# Side-chain changes in a nanobody designed against a DUF1700 protein

The target is a DUF1700 domain-containing protein from Streptococcus equi.

Target sequence: MTKQDFLDKLKQQINHLPQKDYQEIIDHFTEYFDEAGPDHEQAILKELGNPEDIAKELLKALDLPEKNRRR

Starting nanobody, numbered sequentially along the chain: QVQLVESGGGLVQAGGSLRLACIASGRTSSILIMAWFRQAPGKEREFVAAILWSTGSAYYGESVKGRFTISRDNAKNTVYLQMNRLKPEDTAVYFCAALVRSPGGGGYGGWYTFWGQGTQVTVSS

Computed backbone of the complex, before any changes:
Amino acid sequence: MTKQDFLDKLKQQINHLPQKDYQEIIDHFTEYFDEAGPDHEQAILKELGNPEDIAKELLKALDLPEKNRRR
Amino acid sequence: QVQLVESGGGLVQAGGSLRLACIASGRTSSILIMAWFRQAPGKEREFVAAILWSTGSAYYGESVKGRFTISRDNAKNTVYLQMNRLKPEDTAVYFCAALVRSPGGGGYGGWYTFWGQGTQVTVSS
């Protein structure tokens, strides 16, 4: 799994959020990877785990249903 | 590494108001979402409200929508819950929570939820 694969999957899971919040969450994770740099990408991906699980935690924290799942 | 301390709980008459505060300290720059949950004796923990840290967007549980307002003071790293038109059913311990990036062994971390100790809210009839 790559940084882009992670972000793409995360986007698919949260794209039902208001656009401003959706973009801020994606920017937050993008900045996380960018601050660490490409040499640390795999370490971050391993610590973050499955992007679908992260999305579940975000949606739980906001009390929102899981929607907009991709096939 | 994020510490959350709630305050503002107490005893209030039905129809009354209370304002809860939760102060975050430690590595607060990694906070994405701050939230309030509550738990009454013998019941499961219930979502109350959440705020997206950077945008200020607020989200509410159905049972409190229109009565409670979550807000944030960026300068004080504090989230507030203004509770109006309180009912006996609102009686619970209210917990502050933060969804944050947790540092891992290499200085990079996963996502983790931190909880405060809780503050008791009692609404008498």

All structures and binding effects described here are computed predictions, not measurements.

## Ala50Leu and Ser54Asp

The model says these CDR2 changes greatly weaken the interface relative to the starting design, the initial reference. Binder Ala50 packs against target Leu62 and Ser54 hydrogen-bonds to target Glu24, but the variant has no reliable pose. Leucine may crowd the first site and aspartate may repel the glutamate; the two effects are not separated.

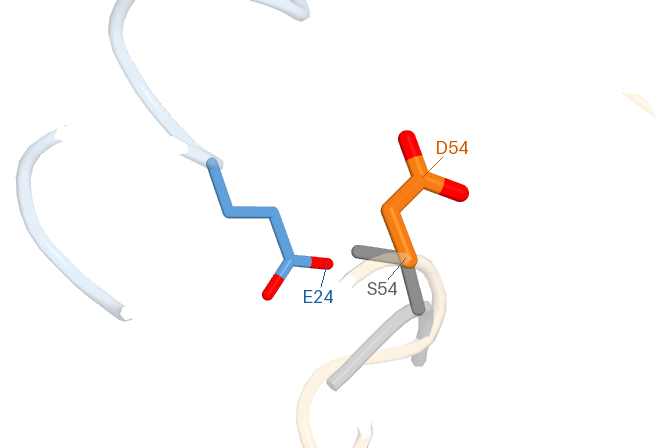
Ser54Asp beside target Glu24, with the old side chain in gray, the new one in orange and target residues in blue. Each close-up shows one of several predicted models, with close polar atoms joined by dashes; the text counts only contacts that most of the models share.

## Leu52Ala and Tyr59Thr

The modelled interface after Leu52Ala and Tyr59Thr is far less stable, and the binder cannot be placed with confidence. In the reference, Leu52 lies against target Asp21, Glu24 and Ile25, while Tyr59 hydrogen-bonds to Asp21 and covers target Leu62 and Leu64. Shortening both side chains probably removes too much packing surface.

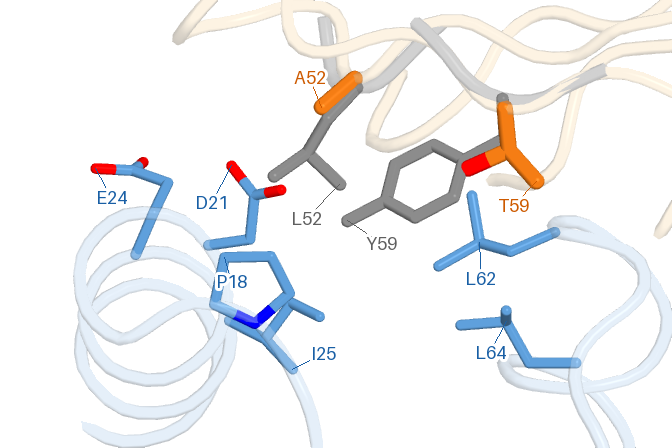
Leu52Ala and Tyr59Thr overlaid on the reference pose, near target Asp21, Glu24, Ile25, Leu62 and Leu64.

## Ser57Asn and Gly104Asn

These changes are predicted to make the nanobody a poorer binder. Asn57 keeps the serine's hydrogen bond to target Asp21, and CDR3 position 104 still only grazes target Glu47. Elsewhere, binder Leu32, Ser54 and Trp111 lose packing on target Ile25, Glu24 and His28, respectively, suggesting a shift in fit that cannot be assigned to either asparagine.

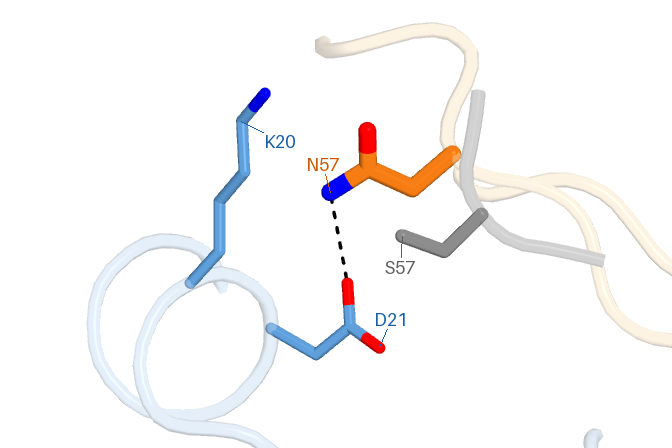
Ser57Asn beside target Lys20 and Asp21.

## Ile33Thr

Ile33Thr, in CDR1, weakens the computed association. Isoleucine spans a nonpolar helical patch formed by target Leu58, Ala61 and Leu62, whereas the smaller, more polar threonine reaches only Leu62. Binder Leu32 also loses target Ile25. The loss of hydrophobic packing is a likely cause.

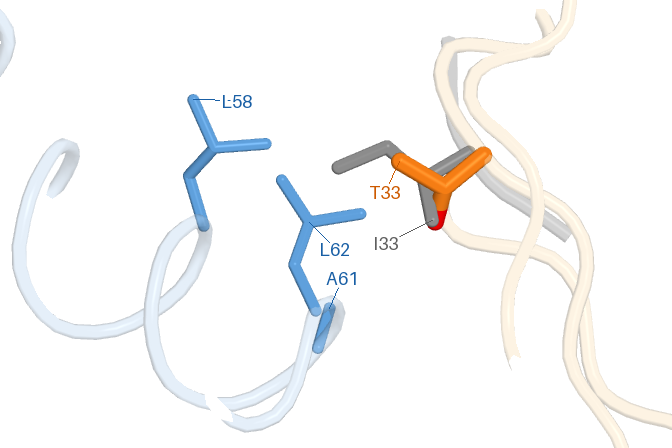
Ile33Thr with target Leu58, Ala61 and Leu62.

## Arg101Val and Pro103Gly

Carrying these CDR3 changes, the modelled complex appears more stable, and the variant becomes the reference. Arg101 packs only on target Tyr32, while Val101 meets His28, Phe29 and Tyr32, a ring-rich surface suited to a compact nonpolar side chain. Position 103 has no persistent contact in either form, although glycine may free the loop, so the credit cannot be divided.

Nearby contacts rearrange. Binder Leu99 moves from target Leu58 to Ala61, Trp111 exchanges target His28 for Glu57 and Leu58, and Ile33 loses Ala61.

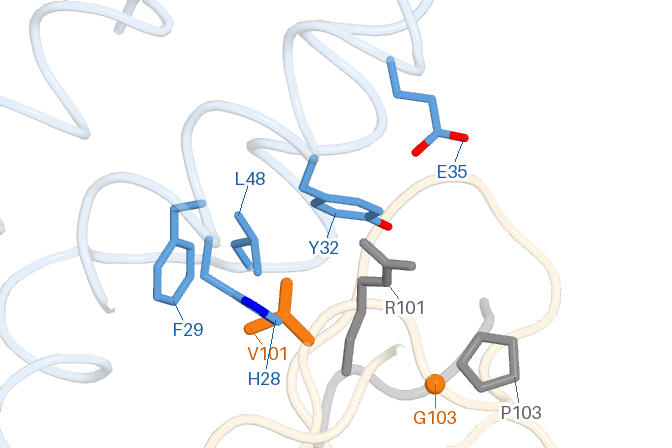
Arg101Val and Pro103Gly near target His28, Phe29 and Tyr32.

## Gly109Ser

For the Gly109Ser variant, predicted binding is about unchanged, and the reference is kept. The glycine backbone in CDR3 already hydrogen-bonds to target Tyr32, and serine bonds to the same residue without adding a partner.

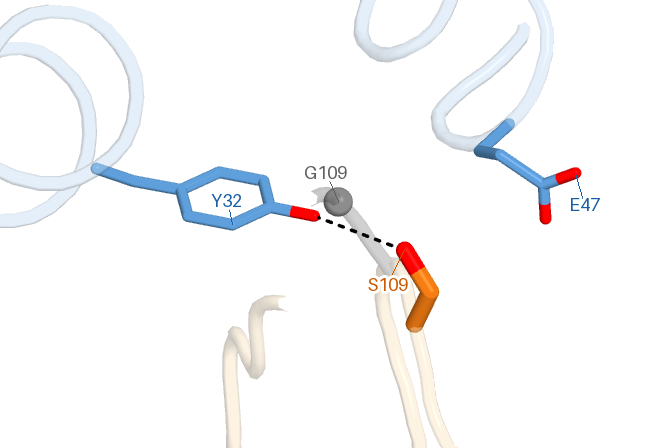
Gly109Ser near target Tyr32 and Glu47, with the reference overlaid on the new pose.

## Tyr59Phe and Gly109Asn

The model says this pair weakens the interface. Phe59 retains packing on target Leu62 and Leu64 but lacks the hydroxyl that bonds to target Asp21. Asn109 rests against target Glu47 and gives up the bond to Tyr32. Either lost hydrogen bond may outweigh the contact that binder Leu32 gains with target Leu58.

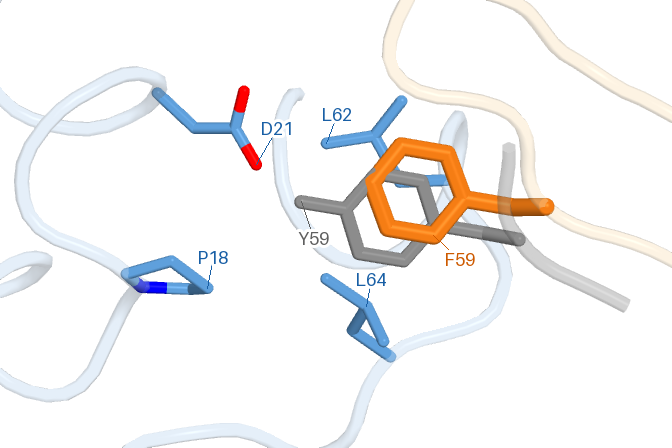
Tyr59Phe among target Asp21, Leu62 and Leu64.

## Ile33Val and Ser57Asp

The modelled interface after Ile33Val and Ser57Asp is less stable. Valine preserves the contact with target Leu62. Asp57, however, replaces a hydrogen bond to target Asp21 with a close approach of negative charges. Repulsion is the likelier explanation, though neither change is tested alone.

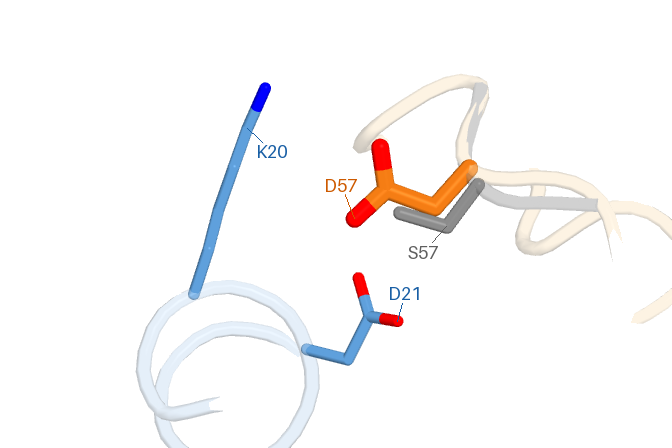
Ser57Asp beside target Lys20 and Asp21.

## Ala50Leu

On its own, Ala50Leu is predicted to make a much poorer binder, with no dependable pose. Alanine already touches target Leu62, so there is probably no room for a larger side chain, even a hydrophobic one. This change could account for the earlier loss with Ser54Asp, leaving that aspartate's effect unknown.

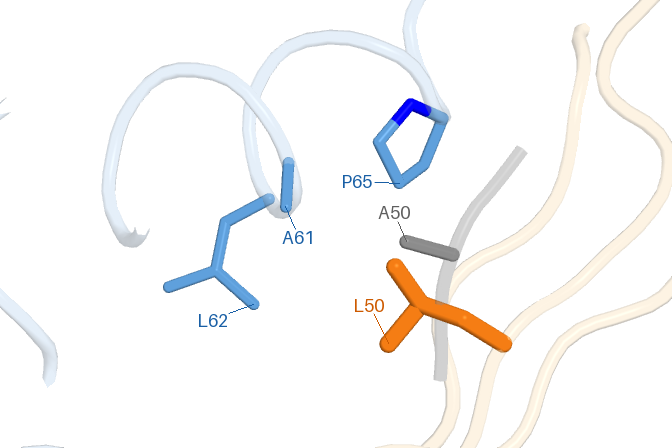
Ala50Leu near target Ala61, Leu62 and Pro65.

## Ser57Tyr

Ser57Tyr sharply weakens the computed association. The ring lies against target Lys20, Asp21 and Glu24, but the serine's hydrogen bond to Asp21 is gone. Binder Tyr59 gains packing on Asp21, and Leu99 loses target Ala61. Added surface apparently cannot substitute for a small, well-placed hydroxyl.

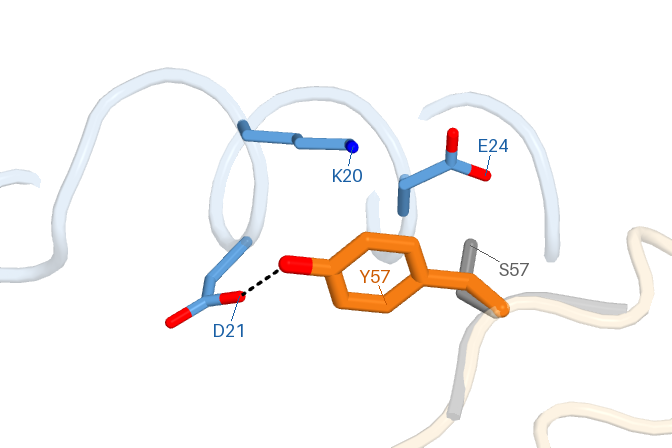
Ser57Tyr near target Lys20, Asp21 and Glu24, with the reference overlaid on the new pose.

## Leu52Glu and Ser57Gly

Carrying these changes, the modelled complex appears far less stable and has no well-defined pose. Glu52 would put a negative charge where leucine packs against target Asp21, Glu24 and Ile25, and Gly57 lacks the hydroxyl that bonds to Asp21. Both plausibly contribute.

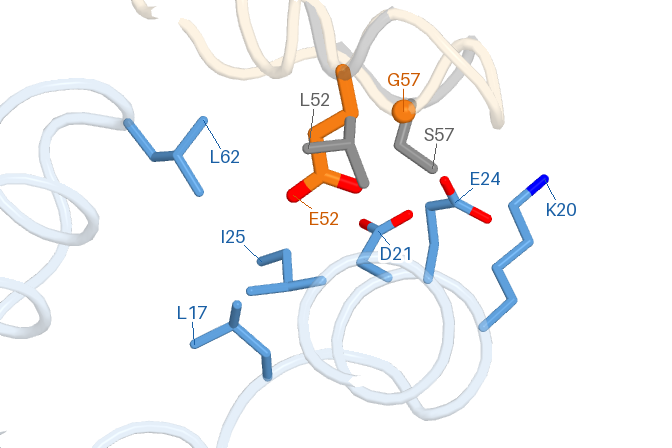
Leu52Glu and Ser57Gly overlaid on the reference pose, near target Asp21, Glu24 and Ile25.

## Ile31Val

For the Ile31Val variant, predicted binding stays about the same, and the change is not adopted. Either residue at this CDR1 position only brushes target His28, so removing a methyl group probably costs little.

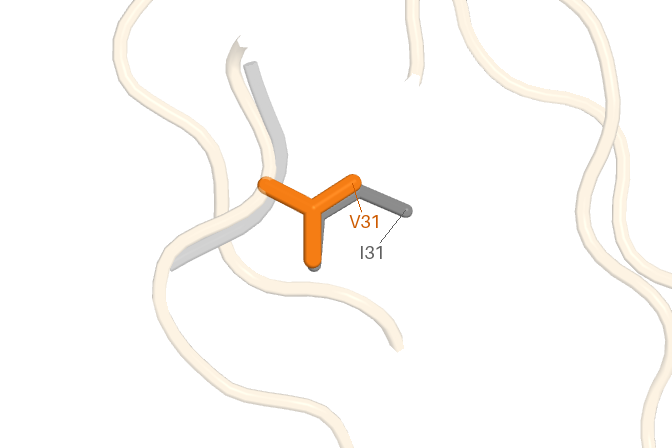
Ile31Val, with no target residue near enough to be drawn.

## Ile33Arg and Gly109Tyr

The model says this pair severely weakens the interface, leaving the binder's placement uncertain. Arginine brings a long, charged side chain to the site facing target Leu62. Tyrosine adds a bulky ring where the glycine backbone bonds to target Tyr32. Either could disrupt the fit.

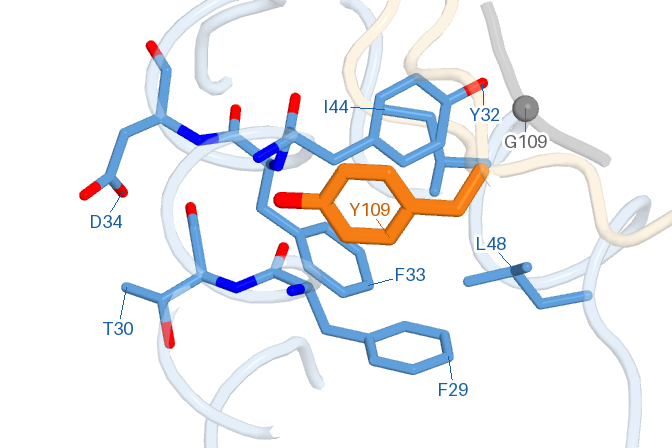
Gly109Tyr overlaid on the reference pose, near target Phe29, Tyr32 and Phe33.

## Leu52Ala and Tyr59Lys

The modelled interface after Leu52Ala and Tyr59Lys is far less stable, and no convincing pose emerges. Lysine could in principle pair with target Asp21, but it lacks the ring that covers target Leu62 and Leu64. Alanine again removes most of the side chain that packs on target Asp21, Glu24 and Ile25, and may alone explain the loss.

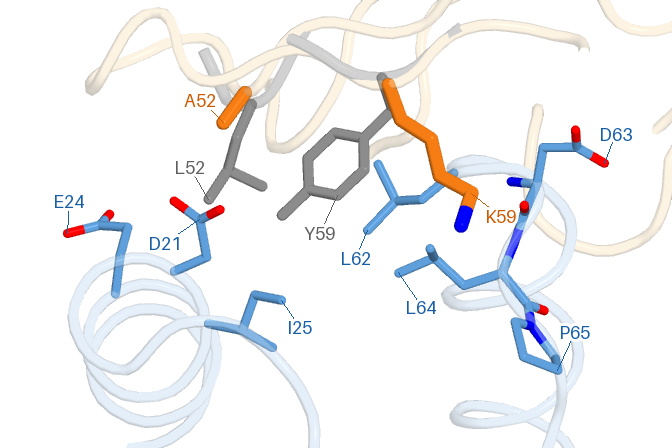
Leu52Ala and Tyr59Lys overlaid on the reference pose, near target Asp21, Glu24, Ile25, Leu62 and Leu64.

## Gly107Tyr

Gly107Tyr is predicted to make a better binder, and this variant becomes the reference. Glycine makes no lasting contact from this CDR3 position, and tyrosine only skims target Glu47. Binder Tyr112, however, now packs on target Ala61 and hydrogen-bonds to its backbone, while Ala50 loses target Leu62 and Leu99 loses Ala61. The benefit may be indirect, arising from a reshaped loop.

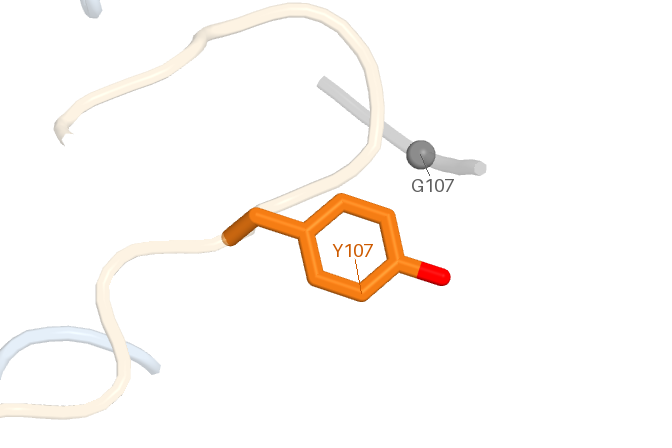
Gly107Tyr, with the reference overlaid on the new pose and no target residue near enough to be drawn.

## Leu32Phe and Ser54Val

Leu32Phe with Ser54Val weakens the computed association. Phe32, in CDR1, meets the same target residues as leucine, Ile25 and His28. Val54 has no hydroxyl and bonds to target Glu24 only through the backbone. Binder Thr55 gains hydrogen bonds to Glu24, but Val101 loses target Phe29. Either the bulkier ring or the missing hydroxyl could be responsible.

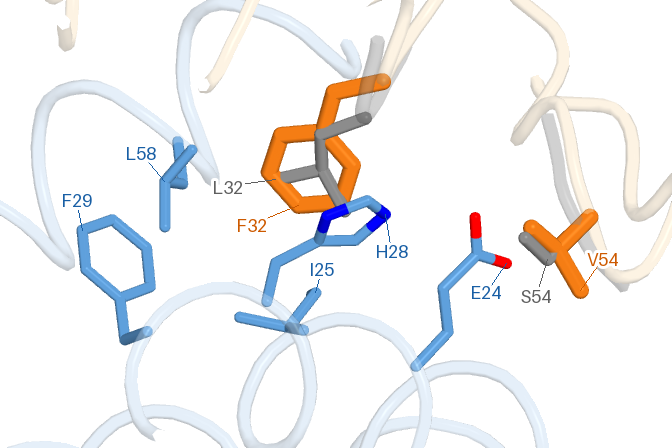
Leu32Phe and Ser54Val near target Glu24, Ile25, His28 and Phe29.

## Tyr107Leu

Carrying Tyr107Leu, the modelled complex appears less stable. The faint contact with target Glu47 disappears, while binder Leu52 gains packing on target Glu24. These small differences do not explain the loss, but tyrosine outperforms both glycine and leucine here, so hydrophobic bulk alone seems insufficient.

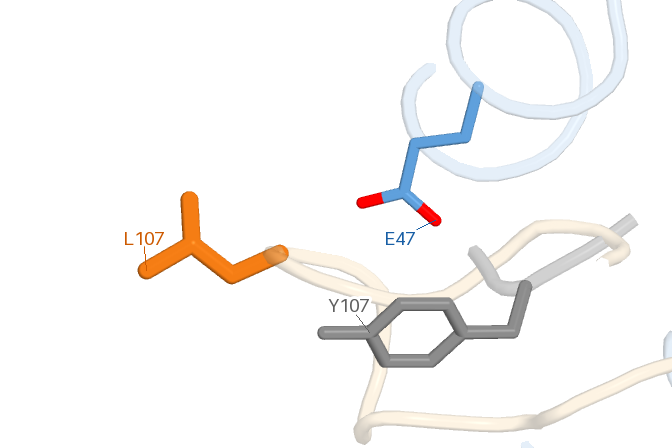
Tyr107Leu near target Glu47, with the reference overlaid on the new pose.

## Ser29Leu and Gly110Arg

For this variant, predicted binding deteriorates sharply. Ser29 in CDR1 and Gly110 in CDR3 lie just within reach of target His28 and Glu57, respectively, and neither replacement holds a contact. Binder Leu52 gains target Glu24. The contacts do not account for so large a loss; replacing the flexible glycine may distort CDR3.

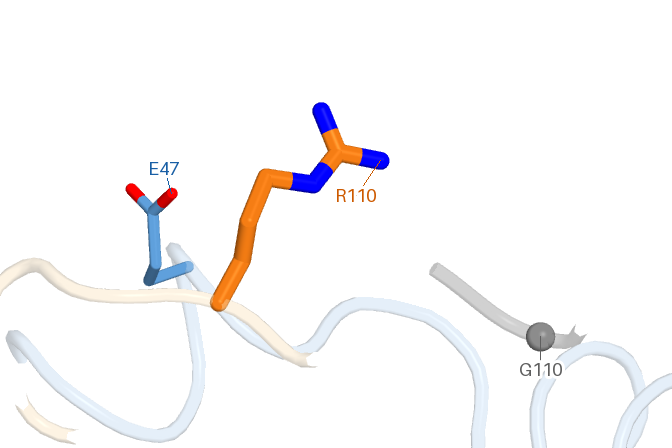
Gly110Arg near target Glu47, with the reference overlaid on the new pose.

## Ser54Arg and Thr55Ser

The model says these CDR2 changes strengthen the interface, and the variant becomes the reference. Ser54 contacts only target Glu24. Arg54 keeps that packing, bonds to Glu24 through the backbone and reaches along the helix, packing on and hydrogen-bonding to target His28 and forming a salt bridge with Glu31. Ser55 retains the threonine's contacts with target Lys20 and Asp21 and trades packing on Glu24 for hydrogen bonds to it. Binder Leu32 and Leu52 also gain packing on Glu24, and Trp53 adds a backbone hydrogen bond to it. A long cation and a small hydroxyl plausibly suit this acidic helix, but their contributions are not separated.

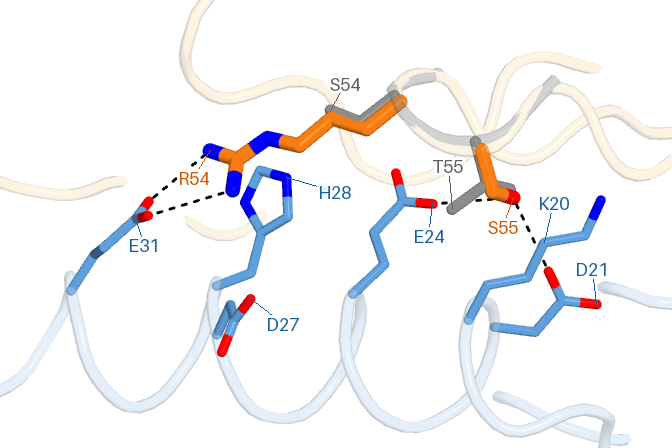
Ser54Arg and Thr55Ser near target Lys20, Asp21, Glu24, His28 and Glu31.

## Final design

The best design carries Ser54Arg, Thr55Ser, Arg101Val, Pro103Gly and Gly107Tyr. It is predicted to bind far better than the starting nanobody, with a confidently modelled interface.

Final sequence: QVQLVESGGGLVQAGGSLRLACIASGRTSSILIMAWFRQAPGKEREFVAAILWRSGSAYYGESVKGRFTISRDNAKNTVYLQMNRLKPEDTAVYFCAALVVSGGGGYYGGWYTFWGQGTQVTVSS

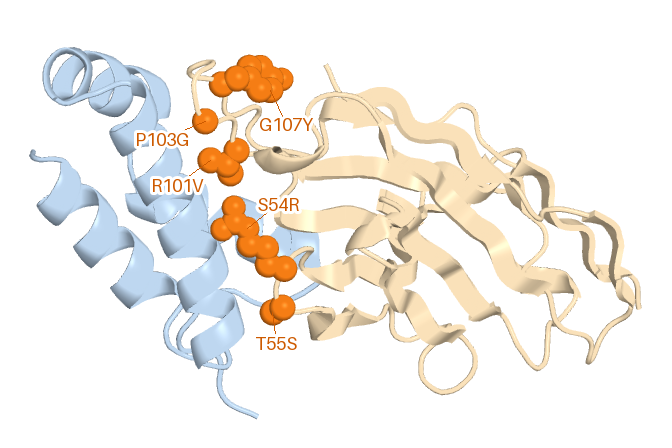
The whole final complex, with the target in pale blue, the binder in pale orange and side chains that differ from the start as orange spheres.

## What the predictions favor

Along the acidic helix bearing target Asp21, Glu24 and Glu31, the predictions favor hydrogen-bond donors and positive charge: arginine at binder position 54 and serine at 55 and 57, with Leu52 providing packing. Binder Tyr59 links this region to target Leu62 and Leu64, using both its hydroxyl and its ring.

The nonpolar surfaces favor closely fitting hydrophobic side chains. Binder Leu32 covers target Ile25 and His28, Ile33 and framework Phe47 meet Leu62, and Val101 sits against His28, Phe29 and Tyr32. Binder Leu99, Tyr108, Trp111 and Tyr112 extend the packing, although none was varied. In CDR3, tyrosine is preferred at 107, where its backbone bonds to target Tyr32 in the final model, and glycine or serine suits 109.

The predictions disfavor bulk at binder positions 50 and 57 and threonine at 33. Evidence from paired changes also argues, less firmly, against acidic side chains facing target Asp21 and Glu24, shortening Leu52, replacing Tyr59, charge at 33 and large residues at 109 or 110.